# Editing a minibinder against a DUF6129 domain protein

A loop histidine, met by both backbone and side chains of the binder, marked this site on a DUF6129 domain-containing protein from Pseudomonadota. None of these binders was made or assayed; their structures and binding effects are all predictions.

Target sequence, possibly one domain of the protein: MIAPELIETVCQALAGGNARRPGIDRELREAFPGIAFSLCDDNDIPSRHKPLTTGEGFALYGIGSNGHCATLTSDPESASGLAIALTDDDDED

Starting binder, 91 residues: SNDVEIMVEDNSIYAFLPAGRLVRFPIEPGKTEYVKLVDGKPVTLIVSPERVDKDGYRVYELTVRDPNGKVNRLRMRVSKKGEPPTLEPLN

Backbone model:
């Protein structure tokens, strides 16, 4: 279960183009040691999944896990971690 | 856990690495070995040849190894069009 306040705080930390700043993931892991954070490119996320929220340069998805298998979820009560999916940063690759 | 976790979706195998990276392996027919570099280090996926079990399910064994040598092995069962595959651990 991930609290809405935590999601909002993570979004604020990622705001203003910070989602791609080197070391942001380490800072988040230090600030929220009970939360697993995974970085990826948003282009890798299956399109049917709805993010928990979006911001400048990123989308957040919930991660549910049983220790062997993981899922993406848009239900914070089912989530034990967050995927930080990086969106457009000069997106013409 | 410090283990690699696996999701199967969208004709892809996803590896959630203990180091906090999510890696996508788009699956190609007939290909058994996949490698991607994460920060210059390899993450590998091995997909076994297909087997059909007694109930008609197509079965594959998935082995993912992260850059530190941590391994997760799962059995994937695929049955009907439109149904998501099921995954169970192999020890």
């Amino acid at each position: 279960m991930i609290a809405p306040e935590l999601i909002e705080t993570v979004c604020q930390a990622l705001a203003g183009g910070n989602a791609r700043r080197p070391g942001i993931d380490r800072e988040l892991r230090e600030a929220f040691p009970g939360i697993a954070f995974s970085l990826c490119d948003d282009n890798d996320i299956p399109s049917r999944h709805k993010p928990l929220t979006t911001g400048e340069g990123f989308a957040l998805y919930g991660i549910g896990s049983n220790g062997h298998c993981a899922t993406l979820t848009s239900d914070p009560e089912s989530a034990s971690g967050l995927a930080i999916a990086l969106t457009d940063d000069d997106d013409e690759d | 856990s410090n283990d690699v976790e696996i999701m199967v979706e969208d004709n892809s195998i996803y590896a959630f690495l203990p180091a906090g990276r999510l890696v996508r392996f788009p699956i190609e027919p007939g290909k058994t070995e996949y490698v991607k570099l994460v920060d210059g280090k390899p993450v590998t996926l091995i997909v076994s040849p297909e087997r059909v079990d007694k109930d008609g399910y197509r079965v594959y064994e998935l082995t993912v190894r992260d850059p530190n040598g941590k391994v997760n092995r799962l059995r994937m069962r695929v049955s009907k069009k439109g149904e998501p595959p099921t995954l169970e651990p192999l020890n």

The binder began with backbone hydrogen bonds from I6 on strand 1 to target H68 and A70, and from G20 and L22 on strand 3 to target L39. Between them, binder F16 on strand 2 covered target I63, A70 and L72. Each variant was built from the reference, the best design so far, and compared with it. Edits always name binder residues.

## E9Q

E9Q, on strand 1, scored below the reference. Glutamine kept the hydrogen bond to target H49 but lost the salt bridge to target R48. It probably offered too little in exchange for the charge, even though binder D10 and R24 formed salt bridges with target R48 and D44, respectively.

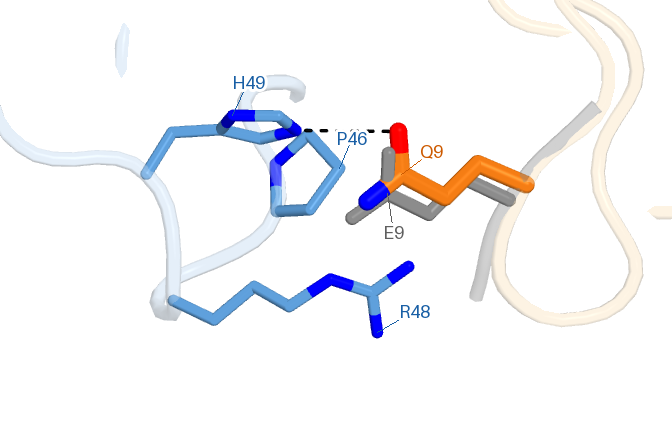
E9Q beside target P46, R48 and H49, with the old side chain gray, the new one orange and target residues blue. In every panel, a dashed line is a polar contact in that particular model; the text follows the consensus of the predictions, so the two can differ.

## I6A, P26R, L37E

Together, I6A, P26R and L37E scored far below the reference. Alanine preserved the backbone pairing, and positions 26 and 37 had no stable target contact before or after. Binder Y14 and N72 lost hydrogen bonds to the target backbone. Removing hydrophobic side chains may have unsettled the binder's sheet.

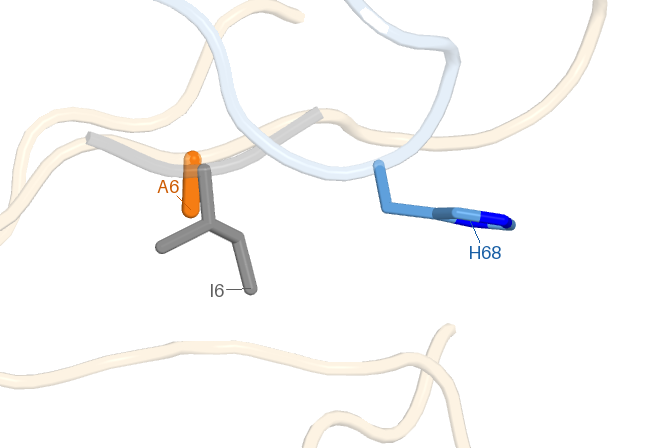
I6A beside target H68.

## F16T, G20Y, L87T

The variant with F16T, G20Y and L87T scored far below the reference and could not be placed reliably on the target. Threonines replaced the central aromatic ring and the leucine against target C69, while tyrosine added bulk near target L39. Either lost hydrophobic cover or crowding could have been responsible.

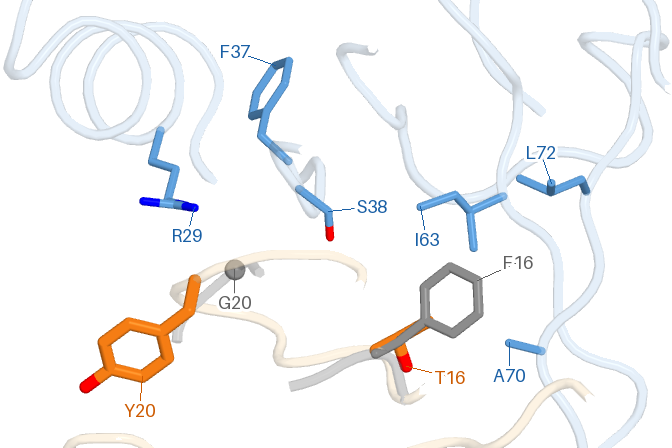
G20Y and F16T with target R29, F37, I63, A70 and L72.

## I6M

I6M scored about level with the reference and was not kept. Methionine made the same backbone bonds to target H68 and A70, suggesting that this position met the target mainly through its main chain.

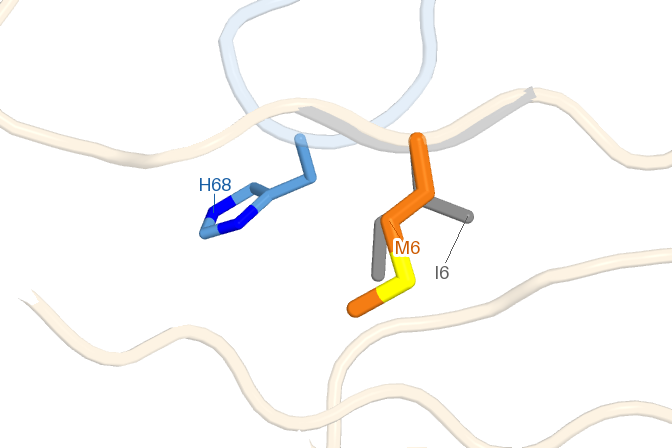
I6M beside target H68.

## E5N, I6L, E9M

Three strand 1 edits, E5N, I6L and E9M, scored below the reference. The shorter asparagine lost hydrogen bonds to target S65 and G67, and leucine paired only with target A70. Methionine exchanged polar bonds to target R48 and H49 for packing against H49 and L72. Looser attachment to the histidine loop was a plausible cost.

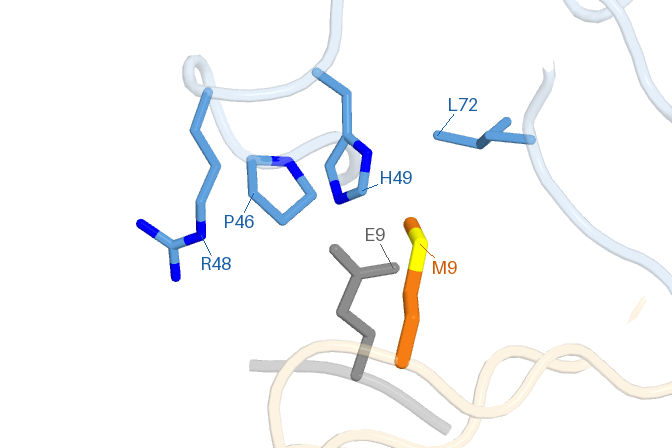
E9M among target P46, R48, H49 and L72.

## E5N, G20L, L22V

Combining E5N, G20L and L22V gave a variant that scored below the reference. Asparagine held target S65 but released G67, and valine stayed paired with target L39. Leucine at 20 lost glycine's backbone bonds to target R29 and L39, perhaps because a side chain hindered that close approach.

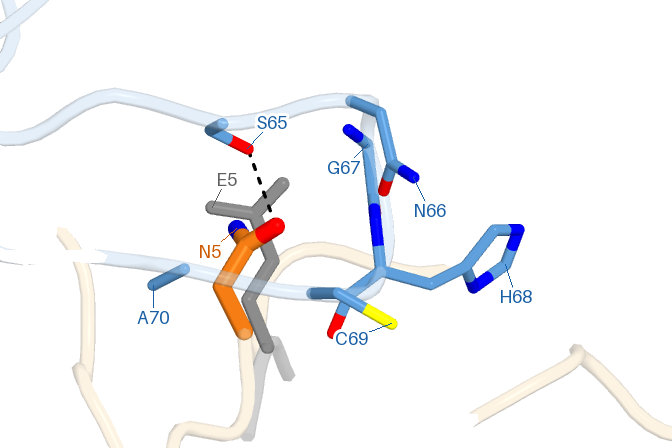
E5N beside target S65, G67 and H68.

## D10K, R21F, L22Y

With D10K, R21F and L22Y, the binder scored far below the reference, and no dependable complex emerged. Previously, binder D10 lay against target P46, R21 grazed target L39, and L22 rested on target C40. Tyrosine may have been too large there, or lysine repelled by target R48.

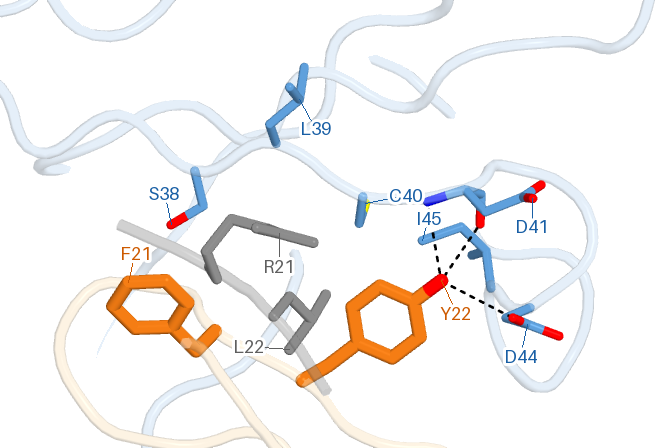
L22Y and R21F with target S38, L39, C40 and D44.

## E9Q, G20Y, R21I

E9Q, G20Y and R21I scored far below the reference. Tyrosine lay against target R29, A36 and F37, but glycine's backbone bonds were gone. Glutamine again lost the bridge to target R48, and isoleucine made no lasting contact. The new aromatic packing apparently could not repay these losses.

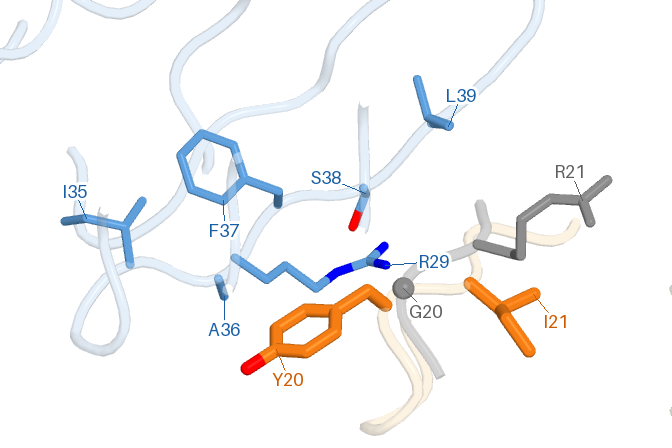
G20Y and R21I near target R29, A36, F37 and L39.

## E5L, M7K, N72L

The set E5L, M7K and N72L scored below the reference. Both leucines touched target H68 but gave up hydrogen bonds to its loop. Lysine at 7 reached target P46 and H49 while remaining against A70 and L72, a nonpolar pair likely to suit methionine better than a charge.

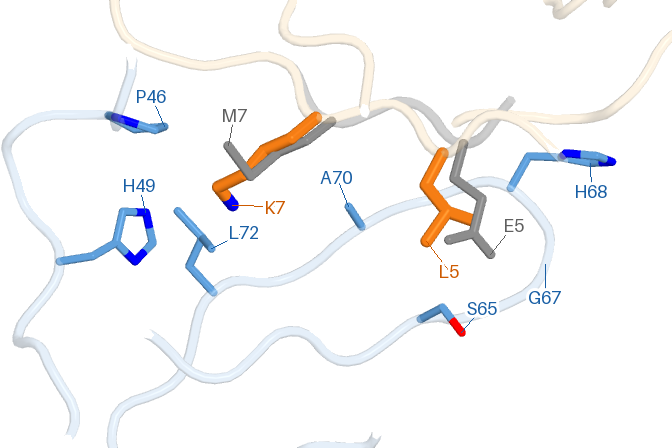
E5L and M7K with target P46, S65, H68, A70 and L72.

## E5K, P18A, R21Q

E5K, P18A and R21Q scored above the reference and were carried forward. Lysine lay along target S65 and H68 and hydrogen-bonded to the G67 backbone, a role suited to its long chain and amine tip. Alanine, in a loop, had no stable contact, and glutamine only brushed target S38 and L39.

Around target H68, binder V4 gained a backbone hydrogen bond and binder L74 and L87 gained packing, while binder N72 and P89 let go. This rearrangement may have helped, though no single edit could be credited.

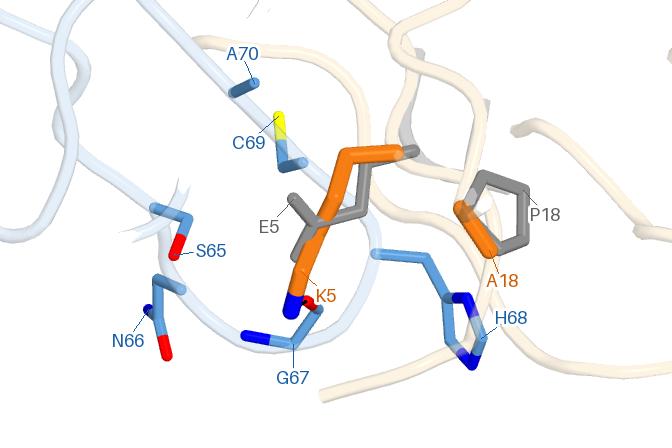
E5K and P18A, with target S65, G67 and H68.

## K5R, A19V, L22V

Against the new reference, K5R, A19V and L22V scored far below. Arginine spread across the histidine loop without lysine's bond to target G67, and binder V4 lost its bond to target H68. Both valines kept their predecessors' contacts, so disturbance at the histidine loop was one possible cause.

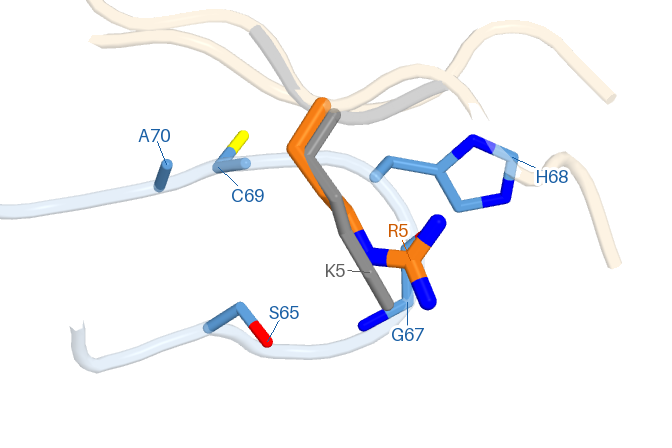
K5R along target S65, G67, H68 and C69.

## D3K, K5Y, P85L

The D3K, K5Y and P85L variant scored far below the reference. Position 3 still touched target H68, but tyrosine lost the hydrogen bond to target G67, and leucine lost proline's faint contact with target C69. These small shifts did not fully explain the drop.

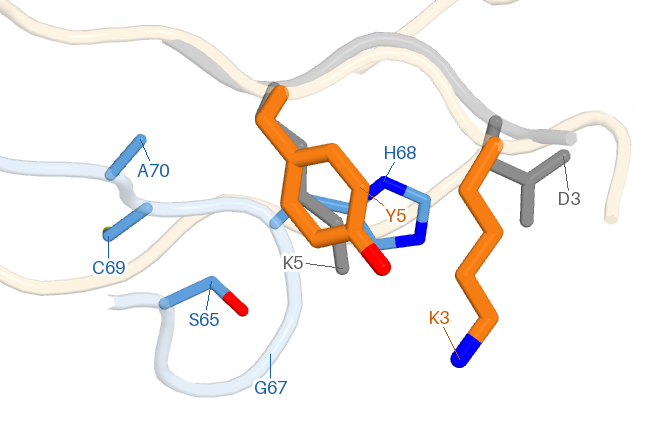
K5Y and D3K near target S65, G67 and H68.

## V4N, K5Y, L74N

V4N, K5Y and L74N scored far below the reference, leaving the binder's placement uncertain. All three original residues had met target H68. Two polar replacements and a bulky ring may have dismantled the histidine's surroundings.

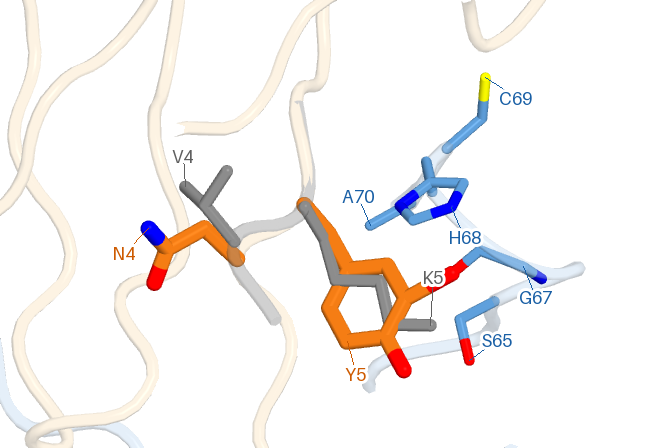
K5Y and V4N with target S65, G67 and H68.

## E9M

Alone, E9M scored about even with the reference and was not adopted. Methionine surrendered the bonds to target R48 and H49 but, unlike glutamine earlier, reached target L72. Binder D10 and R24 bridged to target R48 and D44. The added nonpolar contact may have helped balance the exchange.

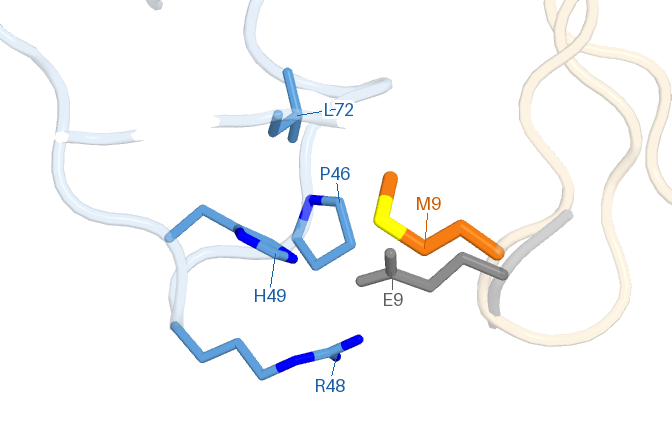
E9M beside target P46, R48, H49 and L72.

## F16E, A19G, L22K

F16E, A19G and L22K together scored far below the reference and yielded no trustworthy binding geometry. Charges replaced the hydrophobic side chains facing target I63, A70, L72 and C40, where burying them would probably be costly. Binder A19 had only skimmed target R29.

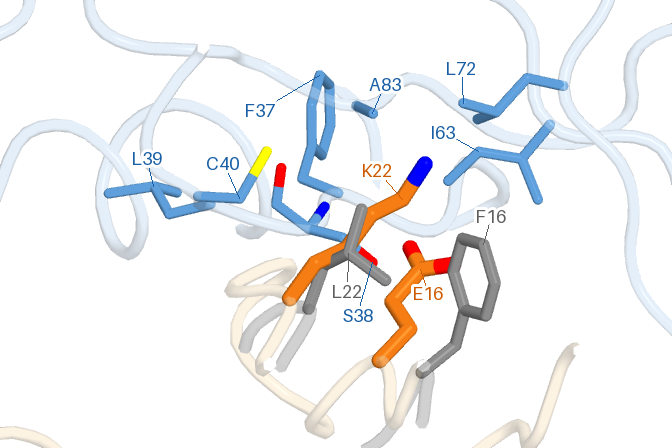
F16E and L22K laid onto the earlier design's pose, with target L39, C40, I63 and L72.

## E9M, I27V, N72S

Joined by I27V and N72S, E9M scored above the reference, and all three were kept. Methionine sat against target P46, H49 and L72, with the same new salt bridges as when it came alone. Binder positions 27 and 72 had no stable target contact before or after. One or both seemed to matter, but the contacts did not show how.

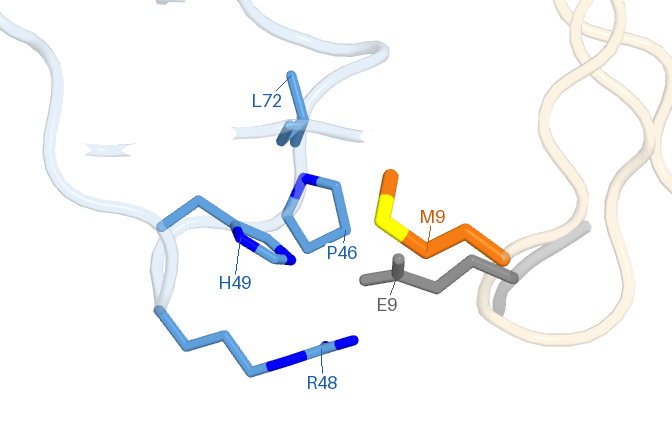
E9M with target P46, R48, H49 and L72.

## S48V

S48V, on strand 5, scored above the reference and was carried forward. Neither side chain engaged the target, although binder F16 gained contact with target S38. Valine favors strands, so it may have steadied the sheet behind the interface.

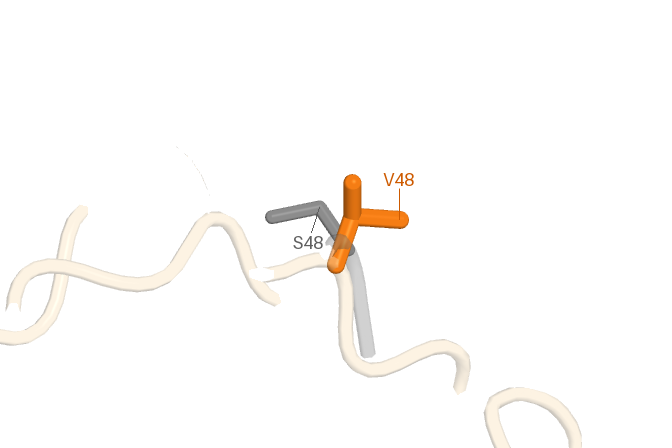
S48V, with no target residue close enough to draw.

## L22K

By itself, L22K scored far below the reference, with no reliable docked arrangement. Leucine had paired with target L39 and covered C40. Lysine could in principle make the same backbone bond, which pointed to its charged side chain as the problem.

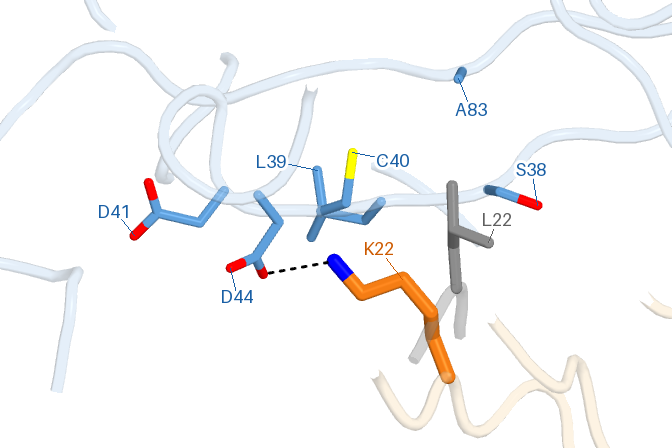
L22K with target S38, L39, C40 and D44.

## K41V, K70N, R75L

K41V, K70N and R75L scored below the reference. They removed positive charges from strands 5 and 7, at positions without lasting target contact in either design. The contacts offered no explanation.

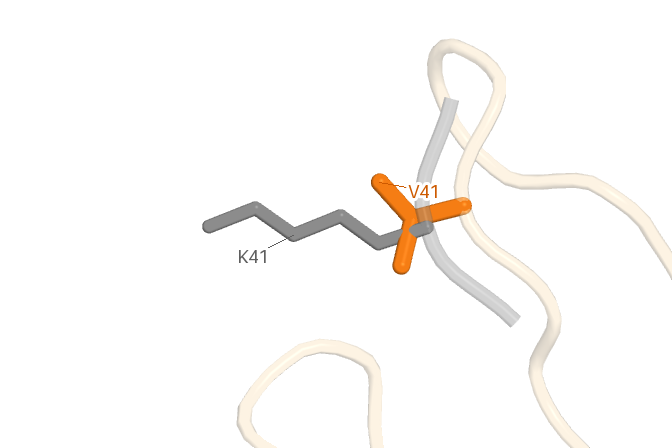
K41V, with no target residue close enough to draw.

## The resulting design

The best design carried E5K, E9M, P18A, R21Q, I27V, S48V and N72S. It scored far above the start, and its interface was predicted with confidence.

Final sequence: SNDVKIMVMDNSIYAFLAAGQLVRFPVEPGKTEYVKLVDGKPVTLIVVPERVDKDGYRVYELTVRDPNGKVSRLRMRVSKKGEPPTLEPLN

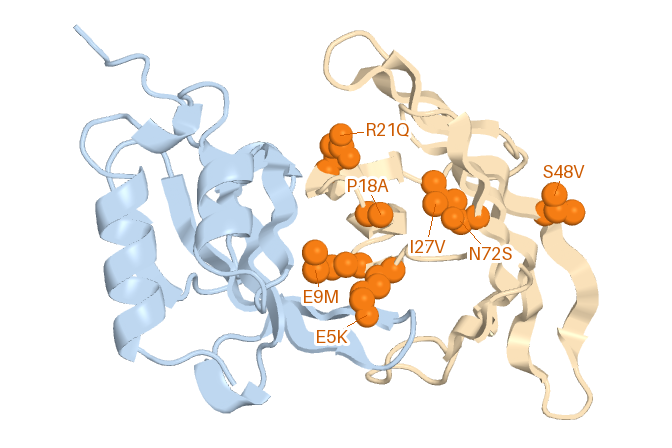
The final complex, with the target pale blue, the binder pale orange and side chains that differ from the start as orange spheres.

## What this target wants

The predictions favored backbone pairing on both sides of the site: binder position 6 with target H68 and A70, and positions 20 and 22 with target L39. Position 6 accepted isoleucine or methionine. The best design kept glycine at 20, leucine at 22, and hydrophobic M7 and F16 over the patch around target A70.

At the histidine loop, they favored a long hydrogen-bonding side chain at binder position 5, best seen with lysine, and leucines at 74 and 87 against target H68. Position 9 suited either glutamate, bridging to target R48, or methionine, with binder D10 taking that bridge and R24 pairing with target D44. Away from the interface, valine was preferred to serine at binder position 48.

The predictions argued most directly against lysine at 22 and, less strongly, glutamine at 9. Bulk at 20, polar residues at 16, and tyrosine or arginine at 5 also looked worth avoiding, though these appeared only alongside other edits.